# Reshaping a minibinder against a Microbulbifer DUF1330 protein

The starting design was a helical minibinder of 94 residues, and its target was a DUF1330 domain-containing protein from Microbulbifer. All structures and binding changes described here are computational predictions rather than observations.

Target sequence: MIYLFMHAEVEDFNRWQEILTDFKPILNQMGATKTSIYQEIGSPNNITVIHEFPSKEKAEAFVNSSELHKARKKAGVIGAPRVWFTEKL

Starting binder sequence: SIEEAIEELKEIVKKMNKSEVKNFFREFYQNATREFNELERKGKVSKKQKRRFRRLLDEFEDAIFEYLDNGLNESQLKRLIRLMKALRRIIESQ

Backbone model:
Amino acid sequence: MIYLFMHAEVEDFNRWQEILTDFKPILNQMGATKTSIYQEIGSPNNITVIHEFPSKEKAEAFVNSSELHKARKKAGVIGAPRVWFTEKL
Amino acid sequence: SIEEAIEELKEIVKKMNKSEVKNFFREFYQNATREFNELERKGKVSKKQKRRFRRLLDEFEDAIFEYLDNGLNESQLKRLIRLMKALRRIIESQ
Repeated sequence: MIYLFMHAEVEDFNRWQEILTDFKPILNQMGATKTSIYQEIGSPNNITVIHEFPSKEKAEAFVNSSELHKARKKAGVIGAPRVWFTEKL
Repeated sequence: SIEEAIEELKEIVKKMNKSEVKNFFREFYQNATREFNELERKGKVSKKQKRRFRRLLDEFEDAIFEYLDNGLNESQLKRLIRLMKALRRIIESQ
């Protein structure tokens, strides 16, 4: 199981959350099995998301997808997110 | 010169098919991301440089999709190459 971490600042958390909810079918279609969302205490527009994927190849395809790119633009994500791939110990 | 480097990269990219072009620019995107993440971990990057890098990286991704959607448009290829140089300059200036 690959855990894809994505951190970004967003313009408005509620707007971002609505767009993520709408994006879930595409996210699942691309192979994500679980998504966990973390909001920074004291800085509500600083968001970290963890997506679980069955392989690094699927996680990389998702990160590189036009679908994600378009969703980030709609969601008001400020700049490119910080992205890194992990394994659970 | 920058113009000479741009022309050299243009000639290399012109010999690629669409899939190869996509892979070339996506590979740069991934490598630049990885290198900049290492600089962040080492505490070598100010908040201002982090925001600047993330903004330029986002513009580079915009340019990748625009180039792929519009074919081998020369002005968009020049934009991609200029963004690559700007991203390298930030990484190398740390």

The binder sat on the target through its second and third helices. From helix 2, Arg26 met the target's Asn64, while Asn37, Glu40 and Arg41 gathered around Arg82 on a target strand. From helix 3, Arg54, Leu57 and Asp58 lay along the target loop containing Gly79 and Ala80. Asp58, Glu61, Asp62 and Phe65 faced the target's helical stretch from Ser66 to Lys73.

## Around the target's Asn64 and His69

The first design carried Glu7→Gly + Arg26→Met + Arg55→Ala + Glu61→Lys. Glu7 had no steady target contact, Arg26 hydrogen-bonded to the target's Asn64, and Arg55 grazed Gly79. Glu61 hydrogen-bonded to the target's His69 and formed a salt bridge with Arg72. When it came to this combination, predicted binding got better, and it became the running best.

Met26 still rested on Asn64, while positions 7 and 55 showed no change in contacts. Lys61 lay against His69 and reached the backbone of the target's Val63 with a hydrogen bond. That bond may have outweighed the new positive charge near Arg72, although no mutation could be credited individually.

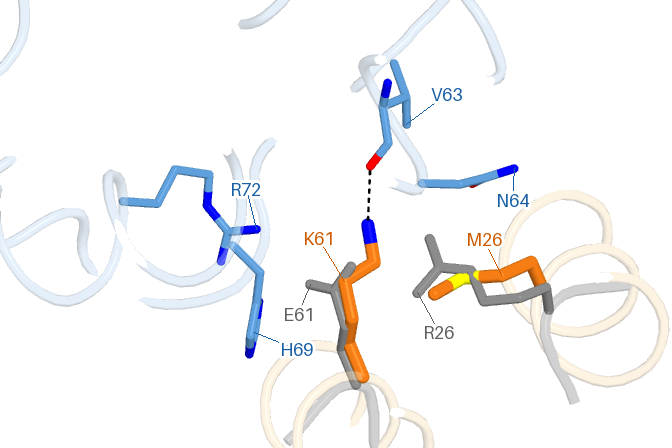
Glu61→Lys and Arg26→Met beside the target's Val63, Asn64, His69 and Arg72, with old side chains gray, new ones orange and target residues blue. Throughout, dashed lines are the polar contacts of just the one model drawn; the text follows the consensus of the predictions, so the two can differ.

## Along the target's Gly79–Arg82 stretch

Next came Glu40→Met + Arg54→Leu + Asp58→Trp + Phe65→His. Glu40 had paired with the target's Arg82, and Arg54 lay against that same arginine while sharing a backbone hydrogen bond with Ala80. Asp58 paired with the target's Lys73 and covered Gly79 and Ala80, and Phe65 rested on Ser65, Ser66 and His69. Relative to the running best, these mutations greatly weakened the predicted association. The variant had no reliable placement on the target, perhaps because two salt bridges and an aromatic contact were disturbed together.

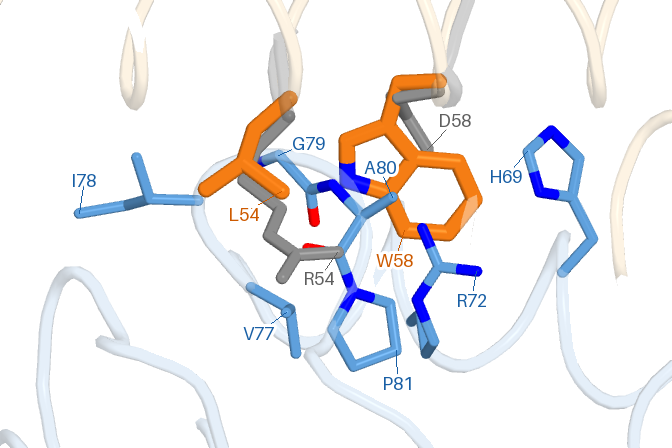
Asp58→Trp and Arg54→Leu overlaid on the earlier design's pose, near the target's His69, Arg72 and Val77 to Pro81.

Another design combined Lys22→Gln + Asn37→Trp + Arg54→Met + Asp58→Ser. Lys22 had hydrogen-bonded to the backbone of the target's Asn64, and Asn37 to that of Val83 while leaning on Arg82. Arg54 and Asp58 lined the target's Ala80 loop. Judged against the running best, the modelled hold was far looser. No trustworthy arrangement emerged, so the damage could not be traced to any one of these polar contacts.

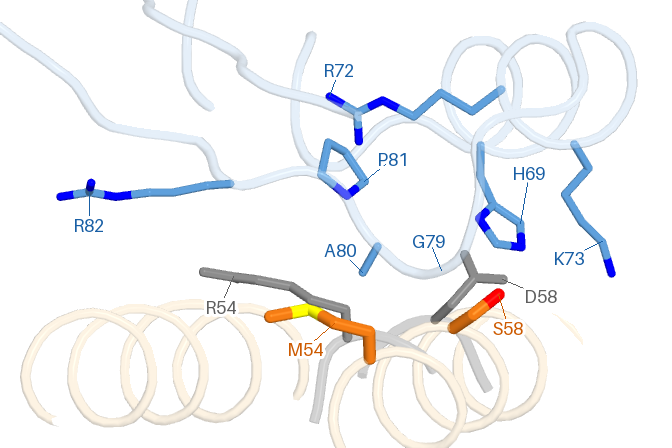
Asp58→Ser and Arg54→Met with the target's His69, Arg72, Lys73 and Gly79 to Arg82.

## Helix 2 and the target's helical face

Tyr29→Met replaced a helix 2 residue that only brushed the target's Ala80. The computation suggested that it strongly disfavored complex formation, and it was dropped. Met29 made a similarly faint contact, now with the target's Asn64, which did not explain so large a loss. The tyrosine ring may have helped hold the binder's helices in position.

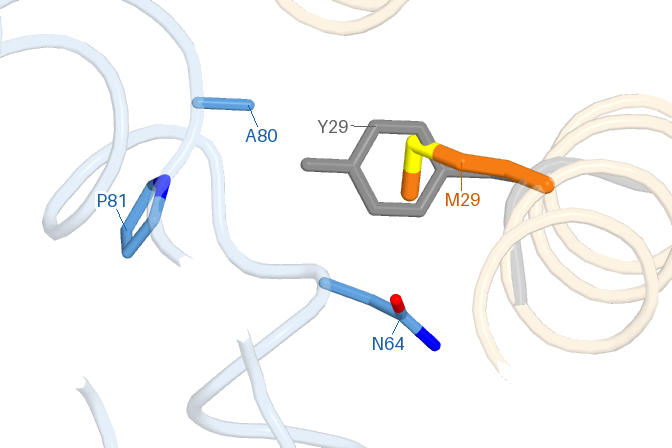
Tyr29→Met with the target's Asn64, Ala80 and Pro81.

The design with Lys22→Phe + Arg41→Asp + Asp58→Gly + Phe65→Tyr spanned the interface. Lys22 had bonded to the target's Asn64, Arg41 sat near the like-charged Arg82, Asp58 paired with Lys73, and Phe65 covered Ser65, Ser66 and His69. The thing to know about this set is that it was predicted to weaken the interaction severely. The complex could not be modelled with confidence. Glycine tends to destabilize helices and tyrosine adds a hydroxyl that needs room, but neither possibility was tested alone.

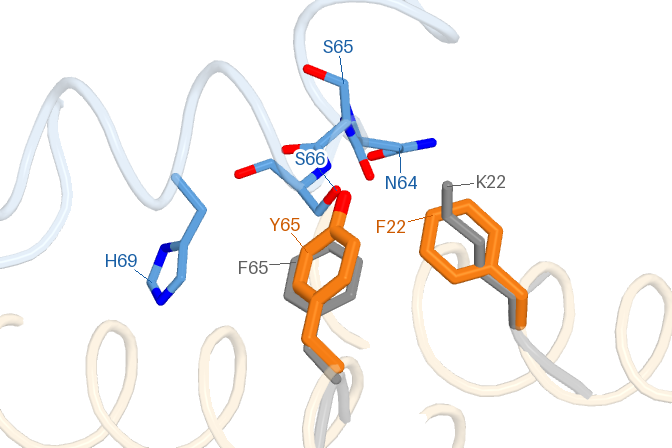
Phe65→Tyr and Lys22→Phe overlaid on the earlier design's pose, beside the target's Asn64, Ser65, Ser66 and His69.

Asp58→Ala + Lys61→Glu altered the aspartate paired with the target's Lys73 and the lysine bonded to its Val63 backbone. For this pair, predicted binding got worse, and the running best stood. Ala58 still contacted Gly79 and Ala80 but no longer reached Lys73. Glu61 recovered its salt bridge with Arg72 and gave up the Val63 bond. The shorter reach at position 58, the missing backbone bond, or both could have been responsible.

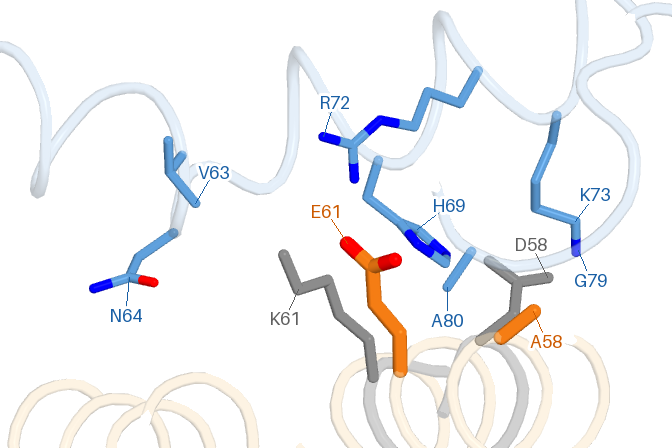
Asp58→Ala and Lys61→Glu with the target's Val63, Asn64, His69, Arg72, Lys73, Gly79 and Ala80.

Phe24→Tyr changed a helix 2 residue with no lasting target contact. Relative to the running best, it did not appreciably alter the predicted association, and it was not kept. Tyr24 also stayed clear of the target, so its hydroxyl presumably had nothing there to help or hinder.

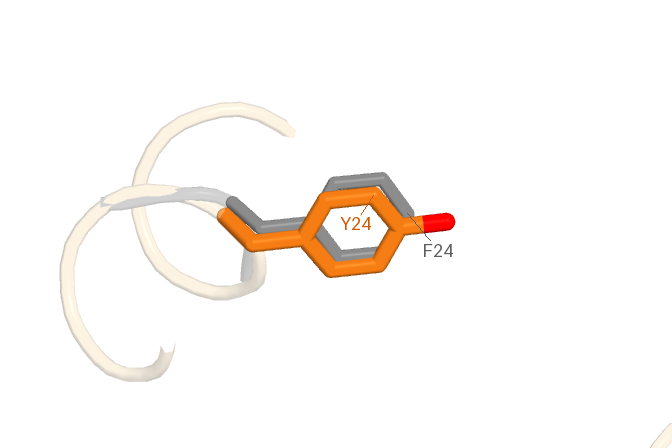
Phe24→Tyr, with no target residue close enough to be drawn.

## The target's Arg82 strand and Ser65 patch

In Gln30→Thr + Asn37→Asp, the glutamine had hydrogen-bonded to the target's Asn64, and the asparagine had rested on Arg82 and bonded to the Val83 backbone. Judged against the running best, this variant's computed hold was looser.

Thr30 lost steady contact, Asp37 only skimmed Arg82 and Val83, and the binder's Glu40 lost its salt bridge. New hydrogen bonds involving backbone atoms, from the binder's Arg54 to Pro81 and from its Asp62 to His69, evidently did not compensate. An acid placed near an arginine had not automatically paired with it.

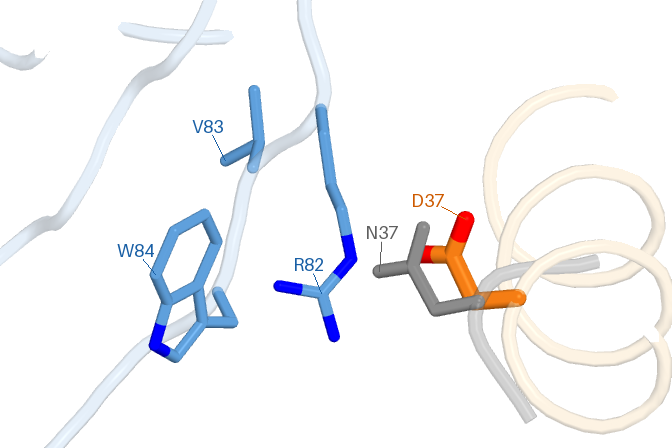
Asn37→Asp beside the target's Arg82, Val83 and Trp84.

Glu40→Ile + Phe65→Glu replaced a salt-bridge partner of the target's Arg82 and the ring lying over its Ser65, Ser66 and His69. The pair was predicted to disfavor complex formation heavily, with no dependable docked structure. Isoleucine cannot pair with arginine, and glutamate offers no broad nonpolar face, so both ends of the interface may have suffered.

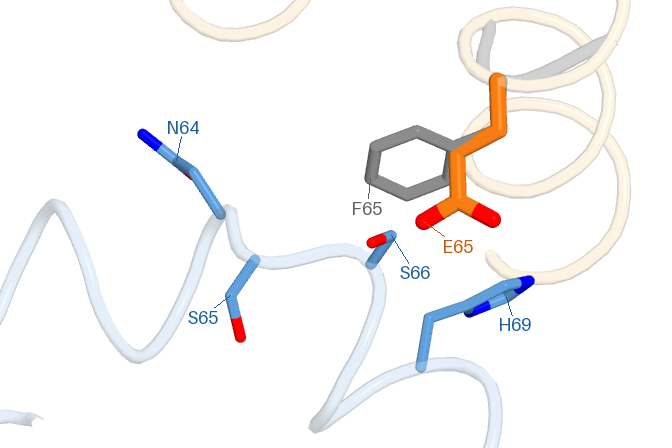
Phe65→Glu overlaid on the earlier design's pose, near the target's Asn64, Ser65, Ser66 and His69.

Asn37→Asp + Glu40→Pro changed two residues that contacted the target's Arg82, the first of which also bonded to the Val83 backbone. The main point about this design is that it weakened the modelled interaction, and it was set aside.

Asp37 hardly met Arg82, and Pro40 made no steady contact. The binder's Arg54 gained a bond to the Pro81 backbone and its Arg41 no longer crowded Arg82, but the Val83 bond and the salt bridge were gone. Those losses were a plausible cause, as was proline's tendency to distort a helix.

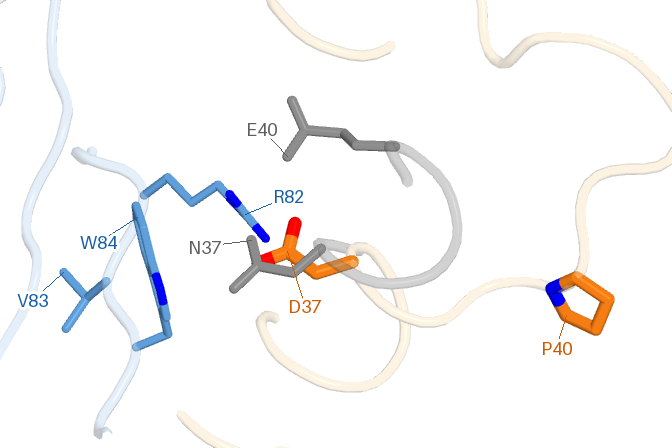
Asn37→Asp and Glu40→Pro with the target's Arg82, Val83 and Trp84.

## Helix 3 across the target's loop and helix

Arg54→Asn + Phe65→Asn exchanged the residue lying along the target's Ala80 and Arg82 and the ring covering its Ser65, Ser66 and His69. Here, predicted binding got much worse, and no convincing complex formed in the model. Asparagine is smaller than either original residue and probably could not reproduce their packing.

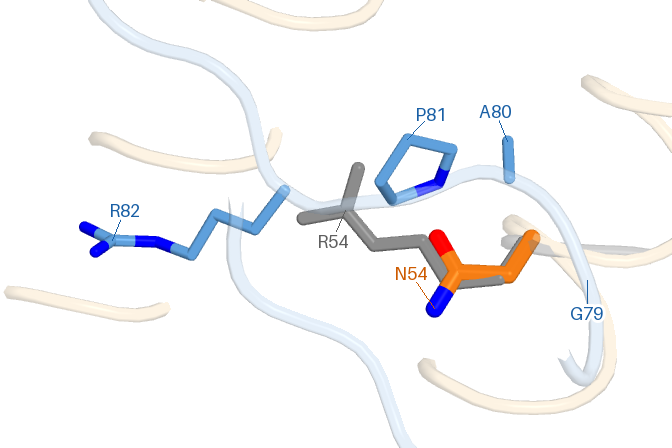
Arg54→Asn overlaid on the earlier design's pose, beside the target's Gly79, Ala80, Pro81 and Arg82.

Gln30→Arg + Arg54→Tyr + Asp58→Trp + Asp62→Gln followed. Gln30 had bonded to the target's Asn64, and Arg54 to Ala80 through its backbone. Both aspartates paired with the target's Lys73, and Asp62 also hydrogen-bonded to His69. Relative to the running best, the computed association weakened sharply, leaving the binder's position uncertain. Two bulky rings a helical turn apart may have crowded the loop, and Lys73 was left without either acidic partner.

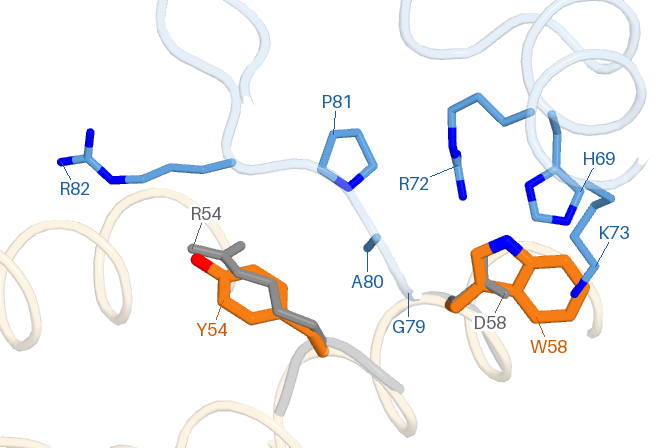
Asp58→Trp and Arg54→Tyr overlaid on the earlier design's pose, with the target's His69, Arg72, Lys73 and Gly79 to Arg82.

Asp58→Glu lengthened the acid that paired with the target's Lys73 and lay over Gly79 and Ala80. The variant's predicted hold was neither firmer nor looser than that of the running best, which stayed in place. Glu58 kept those contacts and added a salt bridge to the target's Arg72. The extra pairing may have been worth little because water competes for exposed charges.

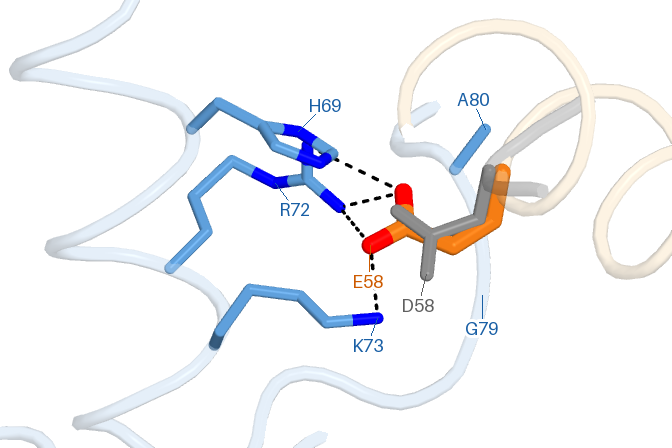
Asp58→Glu with the target's His69, Arg72, Lys73, Gly79 and Ala80.

## Side chains facing the target's Arg82 and His69

Glu11→Ala + Arg41→Asp changed a helix 1 residue without steady target contact and an arginine close to the target's Arg82. In the model, the pair favored complex formation, and this design became the running best.

Ala11 remained out of contact, while Asp41 formed a salt bridge with Arg82. Turning repulsion into attraction was the likeliest explanation, though Ala11 could have contributed indirectly. Arg41→Asp had also appeared in an earlier, much weaker design, where its companion mutations may have masked any benefit.

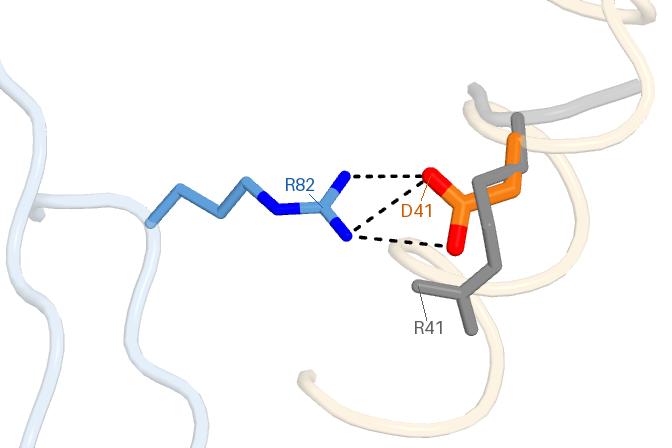
Arg41→Asp beside the target's Arg82.

Phe65→Leu substituted the ring that rested on the target's Ser65, Ser66 and His69. What stood out was that this single mutation drastically weakened the predicted interaction, so it was discarded. No credible binding geometry remained. Leucine is hydrophobic too, which suggested that the site depended on the size and flat shape of phenylalanine.

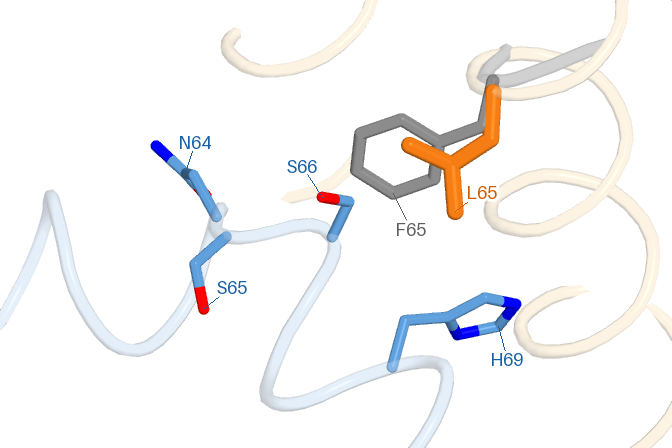
Phe65→Leu overlaid on the earlier design's pose, near the target's Asn64, Ser65, Ser66 and His69.

Asp58→Phe replaced the acid that paired with the target's Lys73 and contacted Gly79 and Ala80. With this mutation, predicted binding got better, and the design became the running best.

Phe58 gave up the salt bridge but nestled against the target's His69, Arg72, Lys73, Gly79 and Ala80. The binder's Arg54 gained packing on Gly79, and its Asp62 gained packing and a backbone hydrogen bond with His69, although Asn37 lost its bond to Val83. The ring probably filled the space between the target's helix and loop, using the nonpolar stems of Arg72 and Lys73. Tryptophan here had appeared only alongside other mutations, so its own fit remained unknown.

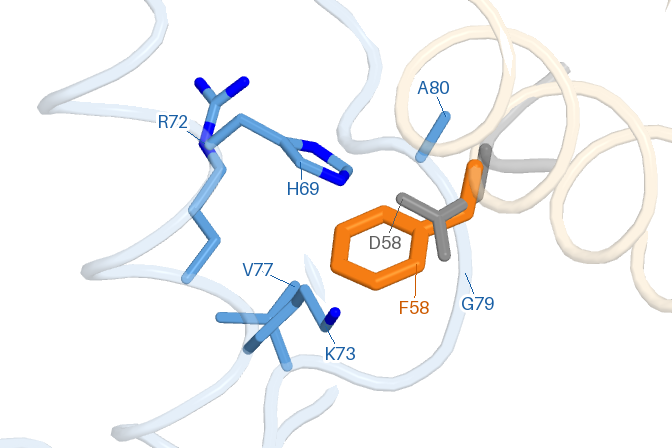
Asp58→Phe among the target's His69, Arg72, Lys73, Val77, Gly79 and Ala80.

## What this target wants from a binder

The best design overall carried Glu7→Gly + Glu11→Ala + Arg26→Met + Arg41→Asp + Arg55→Ala + Asp58→Phe + Glu61→Lys. Its predicted binding was far better than that of the starting design, and its interface was modelled with confidence.

Final binder sequence: SIEEAIGELKAIVKKMNKSEVKNFFMEFYQNATREFNELEDKGKVSKKQKRRFRALLFEFKDAIFEYLDNGLNESQLKRLIRLMKALRRIIESQ

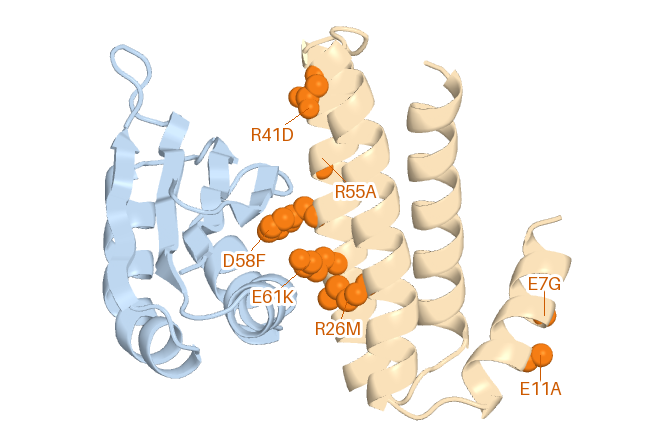
The whole final complex, with the target pale blue, the binder pale orange and the side chains that differ from the start as orange spheres.

The predictions favored two phenylalanines on the binder's helix 3: Phe58 between the target's helix and its Gly79–Ala80 loop, and Phe65 over its Ser65, Ser66 and His69. Single mutations supported both. The target's Arg82 appeared best served by acids at binder positions 40 and 41, with a neutral Asn37 alongside.

The binder's Lys22 and Lys61 supplied hydrogen bonds to the target's backbone, Asp62 engaged His69 and Lys73, and Arg54 and Leu57 lined the Ala80 loop. The individual importance of these residues was less certain, since none was mutated alone.

The predictions argued against replacing Phe65, even with leucine, and against exchanging Tyr29 for methionine despite its faint contact. More tentatively, they discouraged aspartate at position 37, a positive charge at 41 and the removal of Glu40 or Arg54. At position 58, they favored a well-fitting ring over an additional salt bridge.